# Mutating a minibinder against an OsmC family protein

The target is an OsmC family protein from a candidate division NC10 bacterium, possibly a single domain of it: MFIPVTATSGEGLAVTIQARAHRLVPNEPADSGGTDTGPDPYSLLLVALGACTAMTLHLYARRKGWPRAHVTVCLQ

The starting design is an 85-residue minibinder: SNLTVEEAAMRQARPQVIFKEQGMDDVKMNVEVEGLSEKQKKELLSFLKSIQKEVDKKMEEAPPEKRIAEAEAAVAKMAAAMLNN

Backbone model:
């Protein structure tokens, strides 16, 4: 059975996320009660949009035969 | 992040996408591309503008709490369509 994402709490606000074979550990900044060792949950939403956009543009460049294009996406 | 006049001038040739949400702070997207000729940049800008149109549509149609997720889904759908052509 495929489990796409699990999120497991620990002692503080850090959360261990397993996404298929990959691991992330979001947290919160200190002024929100965390230890600032990883992106906060809202930032993870921006990560999804930013990563999807950068990957899509990279794939477009590859399809056009532009393999050396480097794309940086900034979200605020 | 504040830009100097020189940094802003250096970024004029780069596409920028700004997301606006009714009743919420703007989500601003800036895209920087290196390694392309000016002609190639124009082609990428045209595709980026099509991405922006779909994202803007989702931002207008979706409830505020779903806008970022639906925008991501729209971009992913456009990528799949591109790869099938």
């Amino acid at each position: 059975m495929f489990i796409p994402v699990t999120a497991t709490s620990g002692e503080g606000l850090a959360v261990t996320i397993q996404a298929r074979a990959h691991r992330l550990v979001p947290n919160e900044p200190a002024d929100s009660g965390g230890t600032d060792t990883g992106p906060d949950p809202y930032s993870l939403l921006l990560v999804a949009l930013g990563a999807c956009t950068a990957m899509t543009l990279h794939l477009y460049a590859r399809r056009k035969g532009w393999p050396r294009a480097h794309v940086t996406v900034c979200l605020q | 992040s504040n830009l100097t006049v020189e940094e802003a001038a250096m970024r004029q040739a780069r596409p920028q996408v700004i997301f606006k949400e009714q009743g919420m702070d703007d989500v601003k997207m800036n895209v920087e591309v290196e390694g392309l000729s000016e002609k190639q940049k124009k082609e990428l800008l045209s595709f980026l503008k099509s991405i922006q149109k779909e994202v803007d549509k989702k931002m207008e149609e979706a409830p505020p709490e779903k806008r970022i997720a639906e925008a991501e889904a729209a971009v992913a759908k456009m990528a799949a369509a591109m790869l099938n052509n």

The target site has a helical part, with hydrophobic residues such as L45, L46, L49, L57 and Y60 and the positively charged R63 and K64. A loop carrying W66 leads into a strand running from H70 to L75.

All structures and binding outcomes here are computational estimates, and none has been measured. Each round tests a binder mutation against the baseline, the best design so far. The first baseline is the starting design, which cannot be placed reliably on the target.

## Round 1: Position 27

Q: What does V to T at position 27, in a binder loop, do?

A: The predicted effect is neutral, and the baseline stays. Threonine keeps valine's branched shape while replacing a methyl group with a hydroxyl. Neither version has a dependable placement, so there are no contacts to compare.

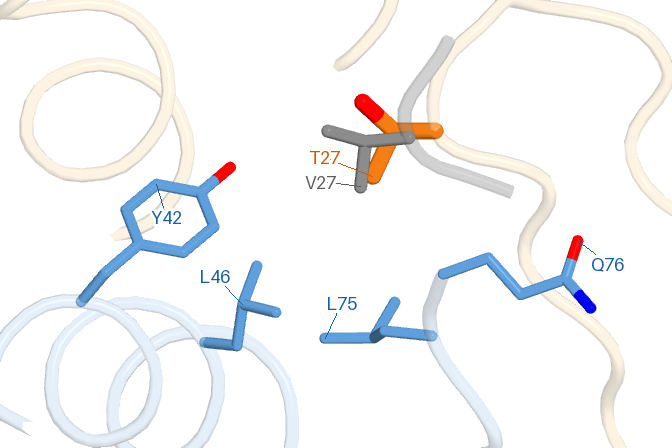
V to T at position 27, with the old side chain in gray, the new one in orange, and target Y42, L46, L75 and Q76 in blue. Each close-up shows one of several predicted models, with close polar atoms joined by dashes; a bond that most other predictions lack is treated as absent in the text.

## Round 2: Position 72

Q: How does E to A at position 72, in the binder's third helix, fare?

A: It performs about like the baseline in silico and is not kept. With the charged side chain gone, the model sets the small alanine against target A48 and L49. That is a reasonable nonpolar pairing, but it brings no clear advantage.

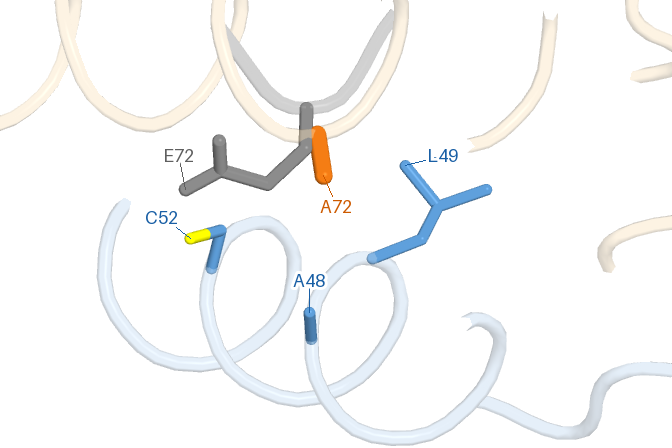
E to A at position 72, with target A48, L49 and C52.

## Round 3: Position 82

Q: What follows from M to F at position 82, also in the third helix?

A: Predicted binding is essentially unchanged, so methionine stays. A rigid aromatic ring replaces a flexible chain, and the binder still lacks a well-defined position on the target.

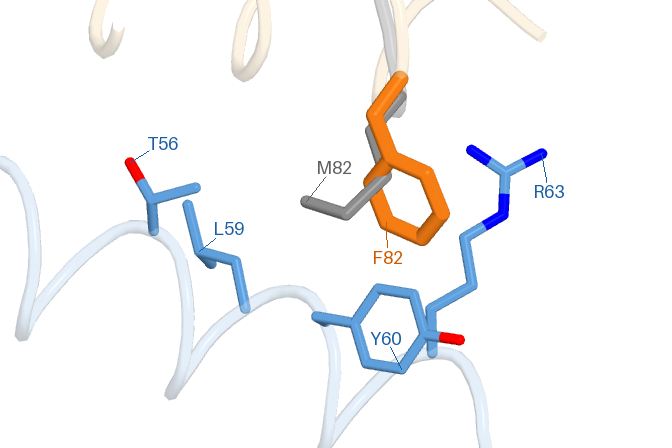
M to F at position 82, with target T56, L59, Y60 and R63.

## Round 4: Position 34

Q: What is the effect of E to P at position 34, in the binder's strand?

A: The predicted effect is negative, and the mutation is dropped. Neither design docks convincingly, so contacts cannot explain the result. Proline restricts the backbone and lacks the amide hydrogen used in strand pairing, which may make it a poor fit here.

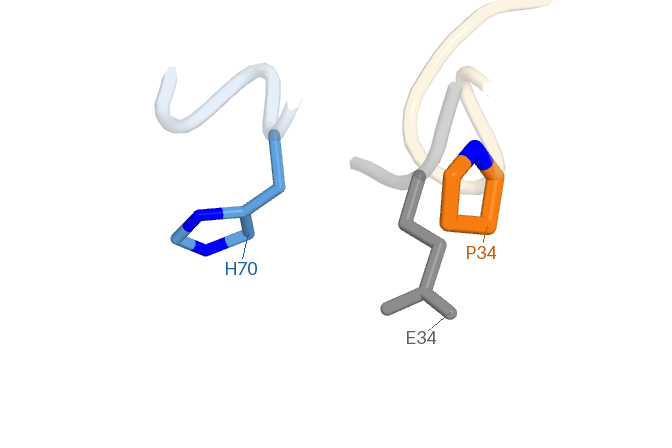
E to P at position 34, with target H70.

## Round 5: Position 32

Q: What happens with E to L at position 32, in the same strand?

A: The design is about level with the baseline in silico and is set aside. Trading a charge for a hydrophobic side chain here leaves the binder's placement unresolved.

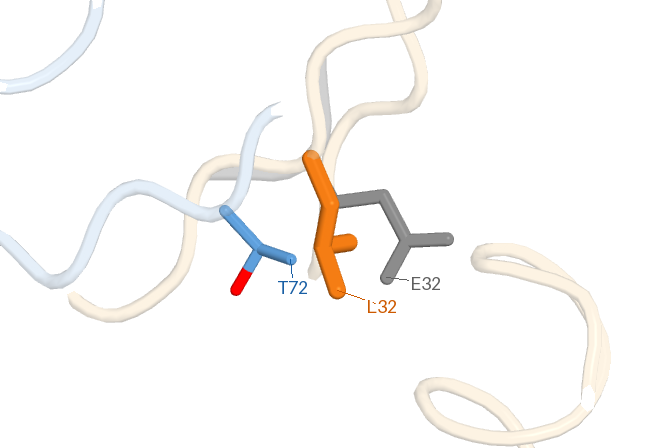
E to L at position 32, with target T72.

## Round 6: Position 30

Q: How does the strand mutation N to F at position 30 turn out?

A: Its predicted effect is negligible, and asparagine remains. Phenylalanine generally suits strands and offers a broad nonpolar surface, yet no trustworthy binding arrangement emerges.

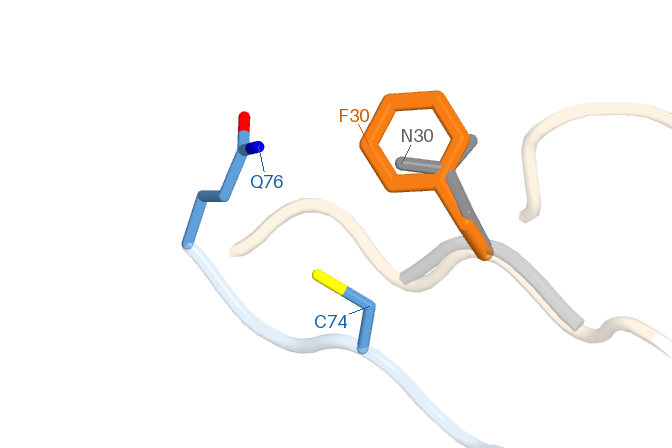
N to F at position 30, with target C74 and Q76.

## Round 7: Position 34

Q: What does E to Q at position 34 of the strand do?

A: It is predicted to leave binding about the same and is not adopted. Placement is uncertain before and after. Glutamine removes the charge while keeping an ordinary backbone, which suggests that proline's penalty in round 4 comes from something other than the lost charge.

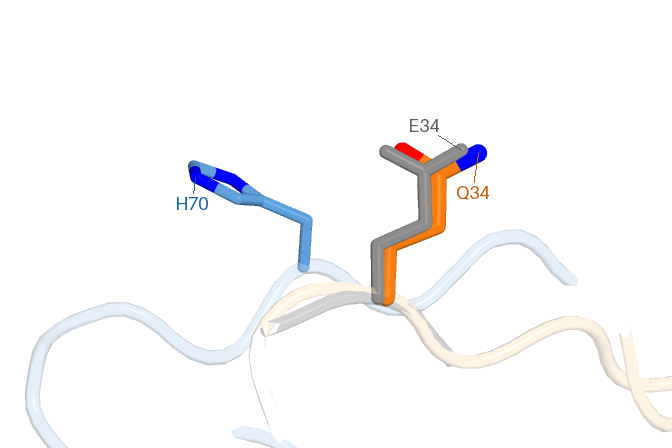
E to Q at position 34, with target H70.

## Round 8: Position 48

Q: What happens with L to N at position 48, in the binder's second helix?

A: This mutation is predicted to strengthen binding greatly, and the design becomes the baseline. The binder now takes a well-defined position, with its N48 resting against target L57.

That contact alone does not explain the gain, since polar asparagine is not an obvious partner for leucine. One possibility is that the new side chain changes how the helix sits, allowing the wider interface to fit together.

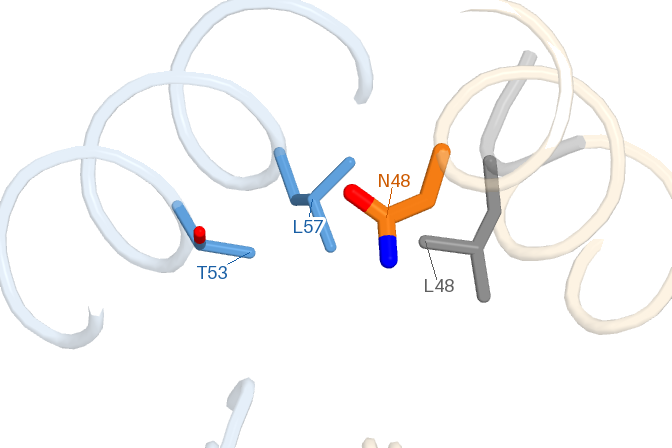
L to N at position 48, with target T53 and L57.

## Round 9: Position 82

Q: With binder N48 in place, how does M to F at position 82, in the third helix, fare?

A: It underperforms the baseline by a wide margin in silico and is discarded. Methionine has no consistent target contact, whereas phenylalanine lies against target Y60 and R63 and forms a backbone hydrogen bond to R63.

The binder also shifts. Its I68, A71 and E72 meet target L45, L49 and A48, respectively, while its L3 loses target L59 and its V5 loses target L59 and Y60. The ring may win local contacts at the expense of a better overall arrangement. The same mutation is neutral in round 3, so its effect depends on the design that receives it.

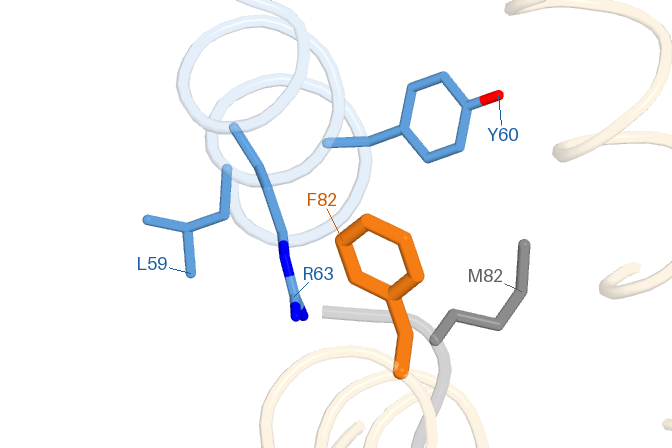
M to F at position 82, with the old binder overlaid on the new pose and target L59, Y60 and R63 drawn.

## Round 10: Position 16

Q: What follows from Q to L at position 16, in the binder's first helix?

A: The predicted effect is neutral, so glutamine stays. Glutamine only grazes target L49, while leucine settles against it. The hydrophobic match looks better, but a fuller contact need not improve the interface as a whole.

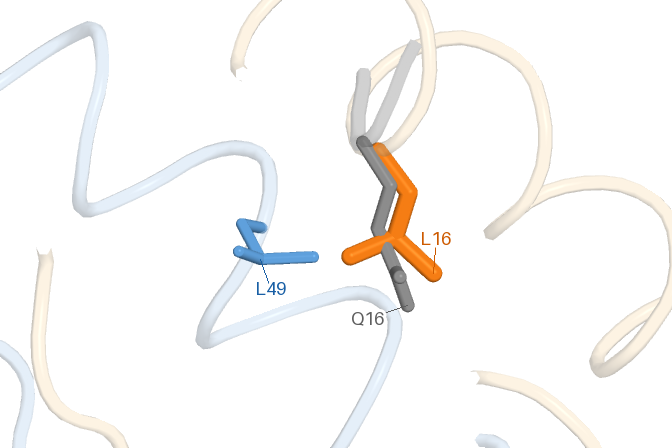
Q to L at position 16, with target L49.

## Round 11: Position 84

Q: What does N to S at position 84, at the end of the third helix, do?

A: Computed binding hardly moves, and the baseline is retained. Asparagine brushes target R63, and the shorter serine has no persistent contact. That marginal interaction appears to contribute little.

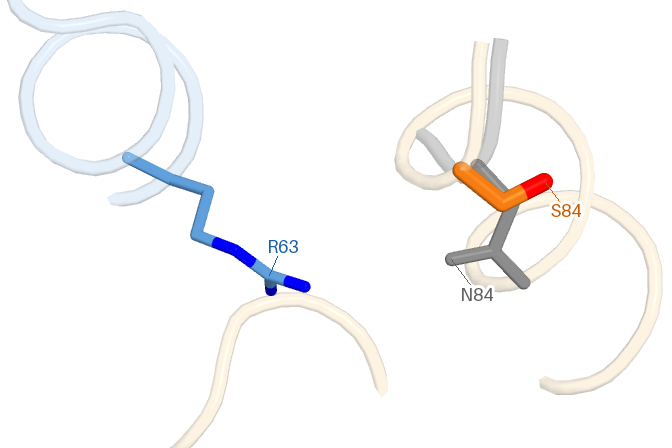
N to S at position 84, with target R63.

## Round 12: Position 34

Q: How does E to K at position 34, a charge reversal in the strand, turn out?

A: It roughly matches the baseline in silico and is not carried forward. Both residues form a backbone-to-backbone hydrogen bond with target H70. The backbone seems to matter more than the charge here, which fits the tolerance of glutamine and the penalty for proline.

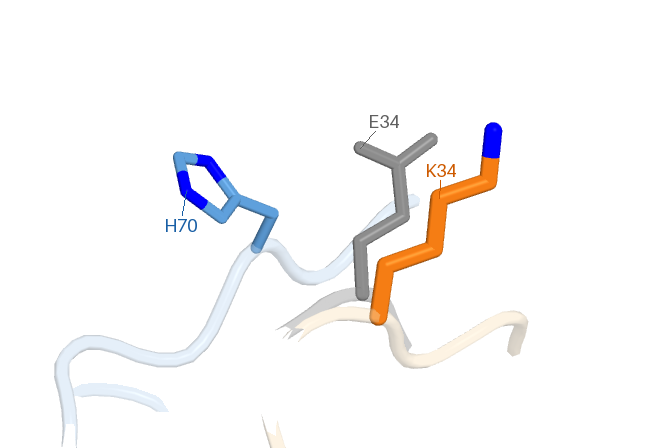
E to K at position 34, with target H70.

## Round 13: Position 15

Q: What is the effect of P to V at position 15, in the first helix?

A: The predicted effect is positive, and valine joins N48 in the baseline. Proline contacts target L49, while valine reaches both L49 and C52. Elsewhere, binder L36 gains contact with target P67, and binder M82 meets target Y60 and forms a backbone hydrogen bond to target K64.

Valine may cover this nonpolar patch better. Removing proline also restores a backbone amide hydrogen, which could steady the helix.

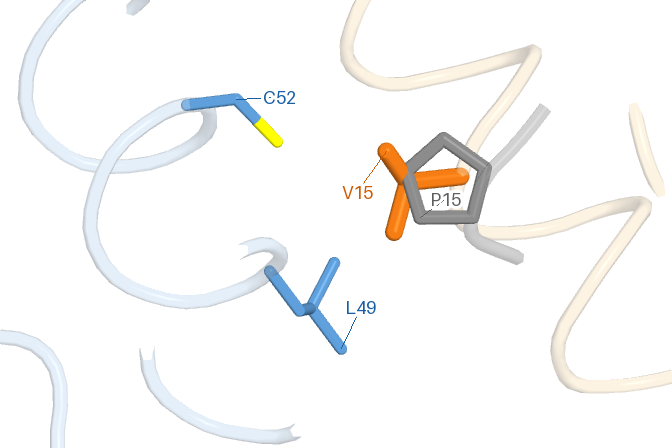
P to V at position 15, with target L49 and C52.

## Round 14: Position 15

Q: What happens with V to L at position 15, the same helical site?

A: Predicted binding stays about level, and valine is kept. Leucine preserves the contacts with target L49 and C52 and adds target A48. However, binder Q12 loses its packing against target C52 and its hydrogen bond to target T56. The gain and losses plausibly offset each other.

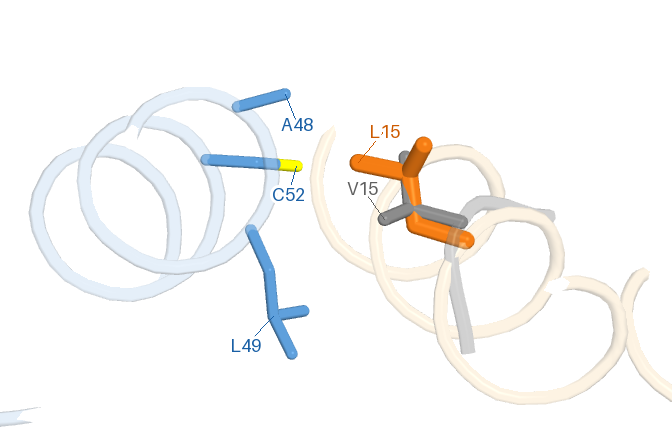
V to L at position 15, with target A48, L49 and C52.

## Round 15: Position 19

Q: How does F to L at position 19, further along the first helix, fare?

A: The designs are comparable in silico, so phenylalanine remains. Its ring covers target L45, L46 and L49, whereas leucine reaches only L45 and L49. Binder M24 picks up target L46, and binder V15 gains target A48, so neighbors may compensate for the smaller side chain.

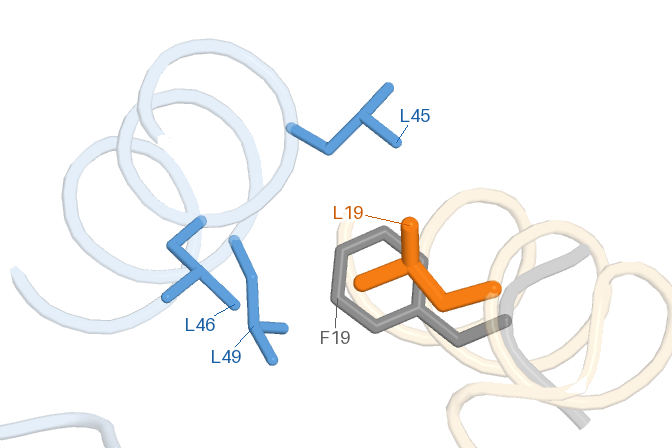
F to L at position 19, with target L45, L46 and L49.

## Round 16: Position 36

Q: What follows from L to A at position 36, in the loop after the binder's strand?

A: There is little predicted effect, and the baseline stands. Leucine nestles against target W66, P67 and A69, while alanine only skims A69. Binder M82 also loses target Y60, although binder L44 gains target A61. The contacts do not fully explain the tolerance, but this loop packing appears dispensable.

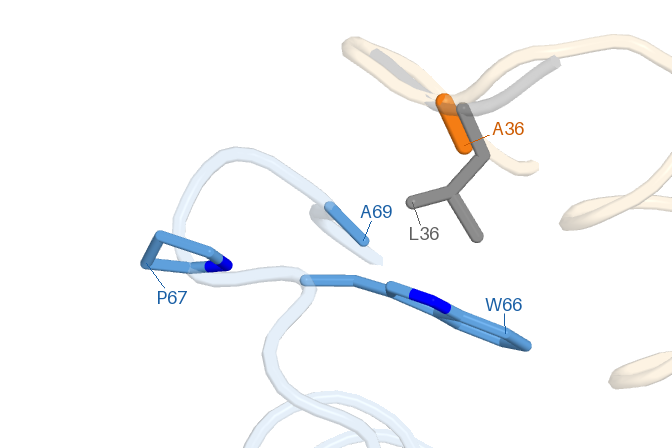
L to A at position 36, with target W66, P67 and A69.

## The resulting design

The best design carries L to N at position 48 and P to V at position 15, and it far outperforms the starting design in silico, with a confidently modelled interface.

Its sequence is: SNLTVEEAAMRQARVQVIFKEQGMDDVKMNVEVEGLSEKQKKELLSFNKSIQKEVDKKMEEAPPEKRIAEAEAAVAKMAAAMLNN

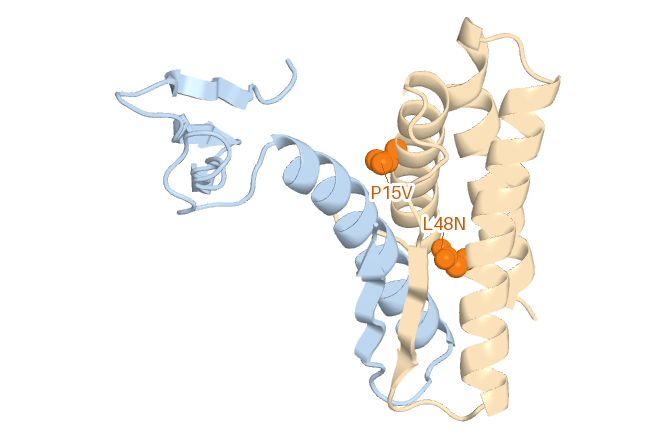
The final complex, with the target in pale blue, the binder in pale orange, and side chains that differ from the start as orange spheres.

## What this target wants from a binder

The predictions favor asparagine over leucine at binder position 48, beside target L57, although the reason is unclear. Nearby, hydrophobic binder residues L44 and F47 cover target L57 and Y60, and binder M82 and L83 also meet Y60.

Along the first helix, they favor nonpolar side chains facing the patch around target L49: valine or leucine at position 15, and phenylalanine or leucine at position 19. In the model, binder L3 and V5 lie against target L59, and binder Q12 hydrogen bonds to target T56. Acidic binder residues E6 and E43 form salt bridges with target R63 and K64, respectively, though no round tests those pairings.

The modelled strand pairing joins the backbones of binder K28, N30, E32 and E34 to target Q76, C74, T72 and H70, while binder M29 supplies hydrophobic packing between the target's helix and strand. Position 34 appears to need an ordinary backbone more than any particular charge.

The predictions argue against proline at binder positions 15 and 34, and against phenylalanine at position 82 once the binder is seated. They favor preserving the overall fit over adding a local contact that displaces it.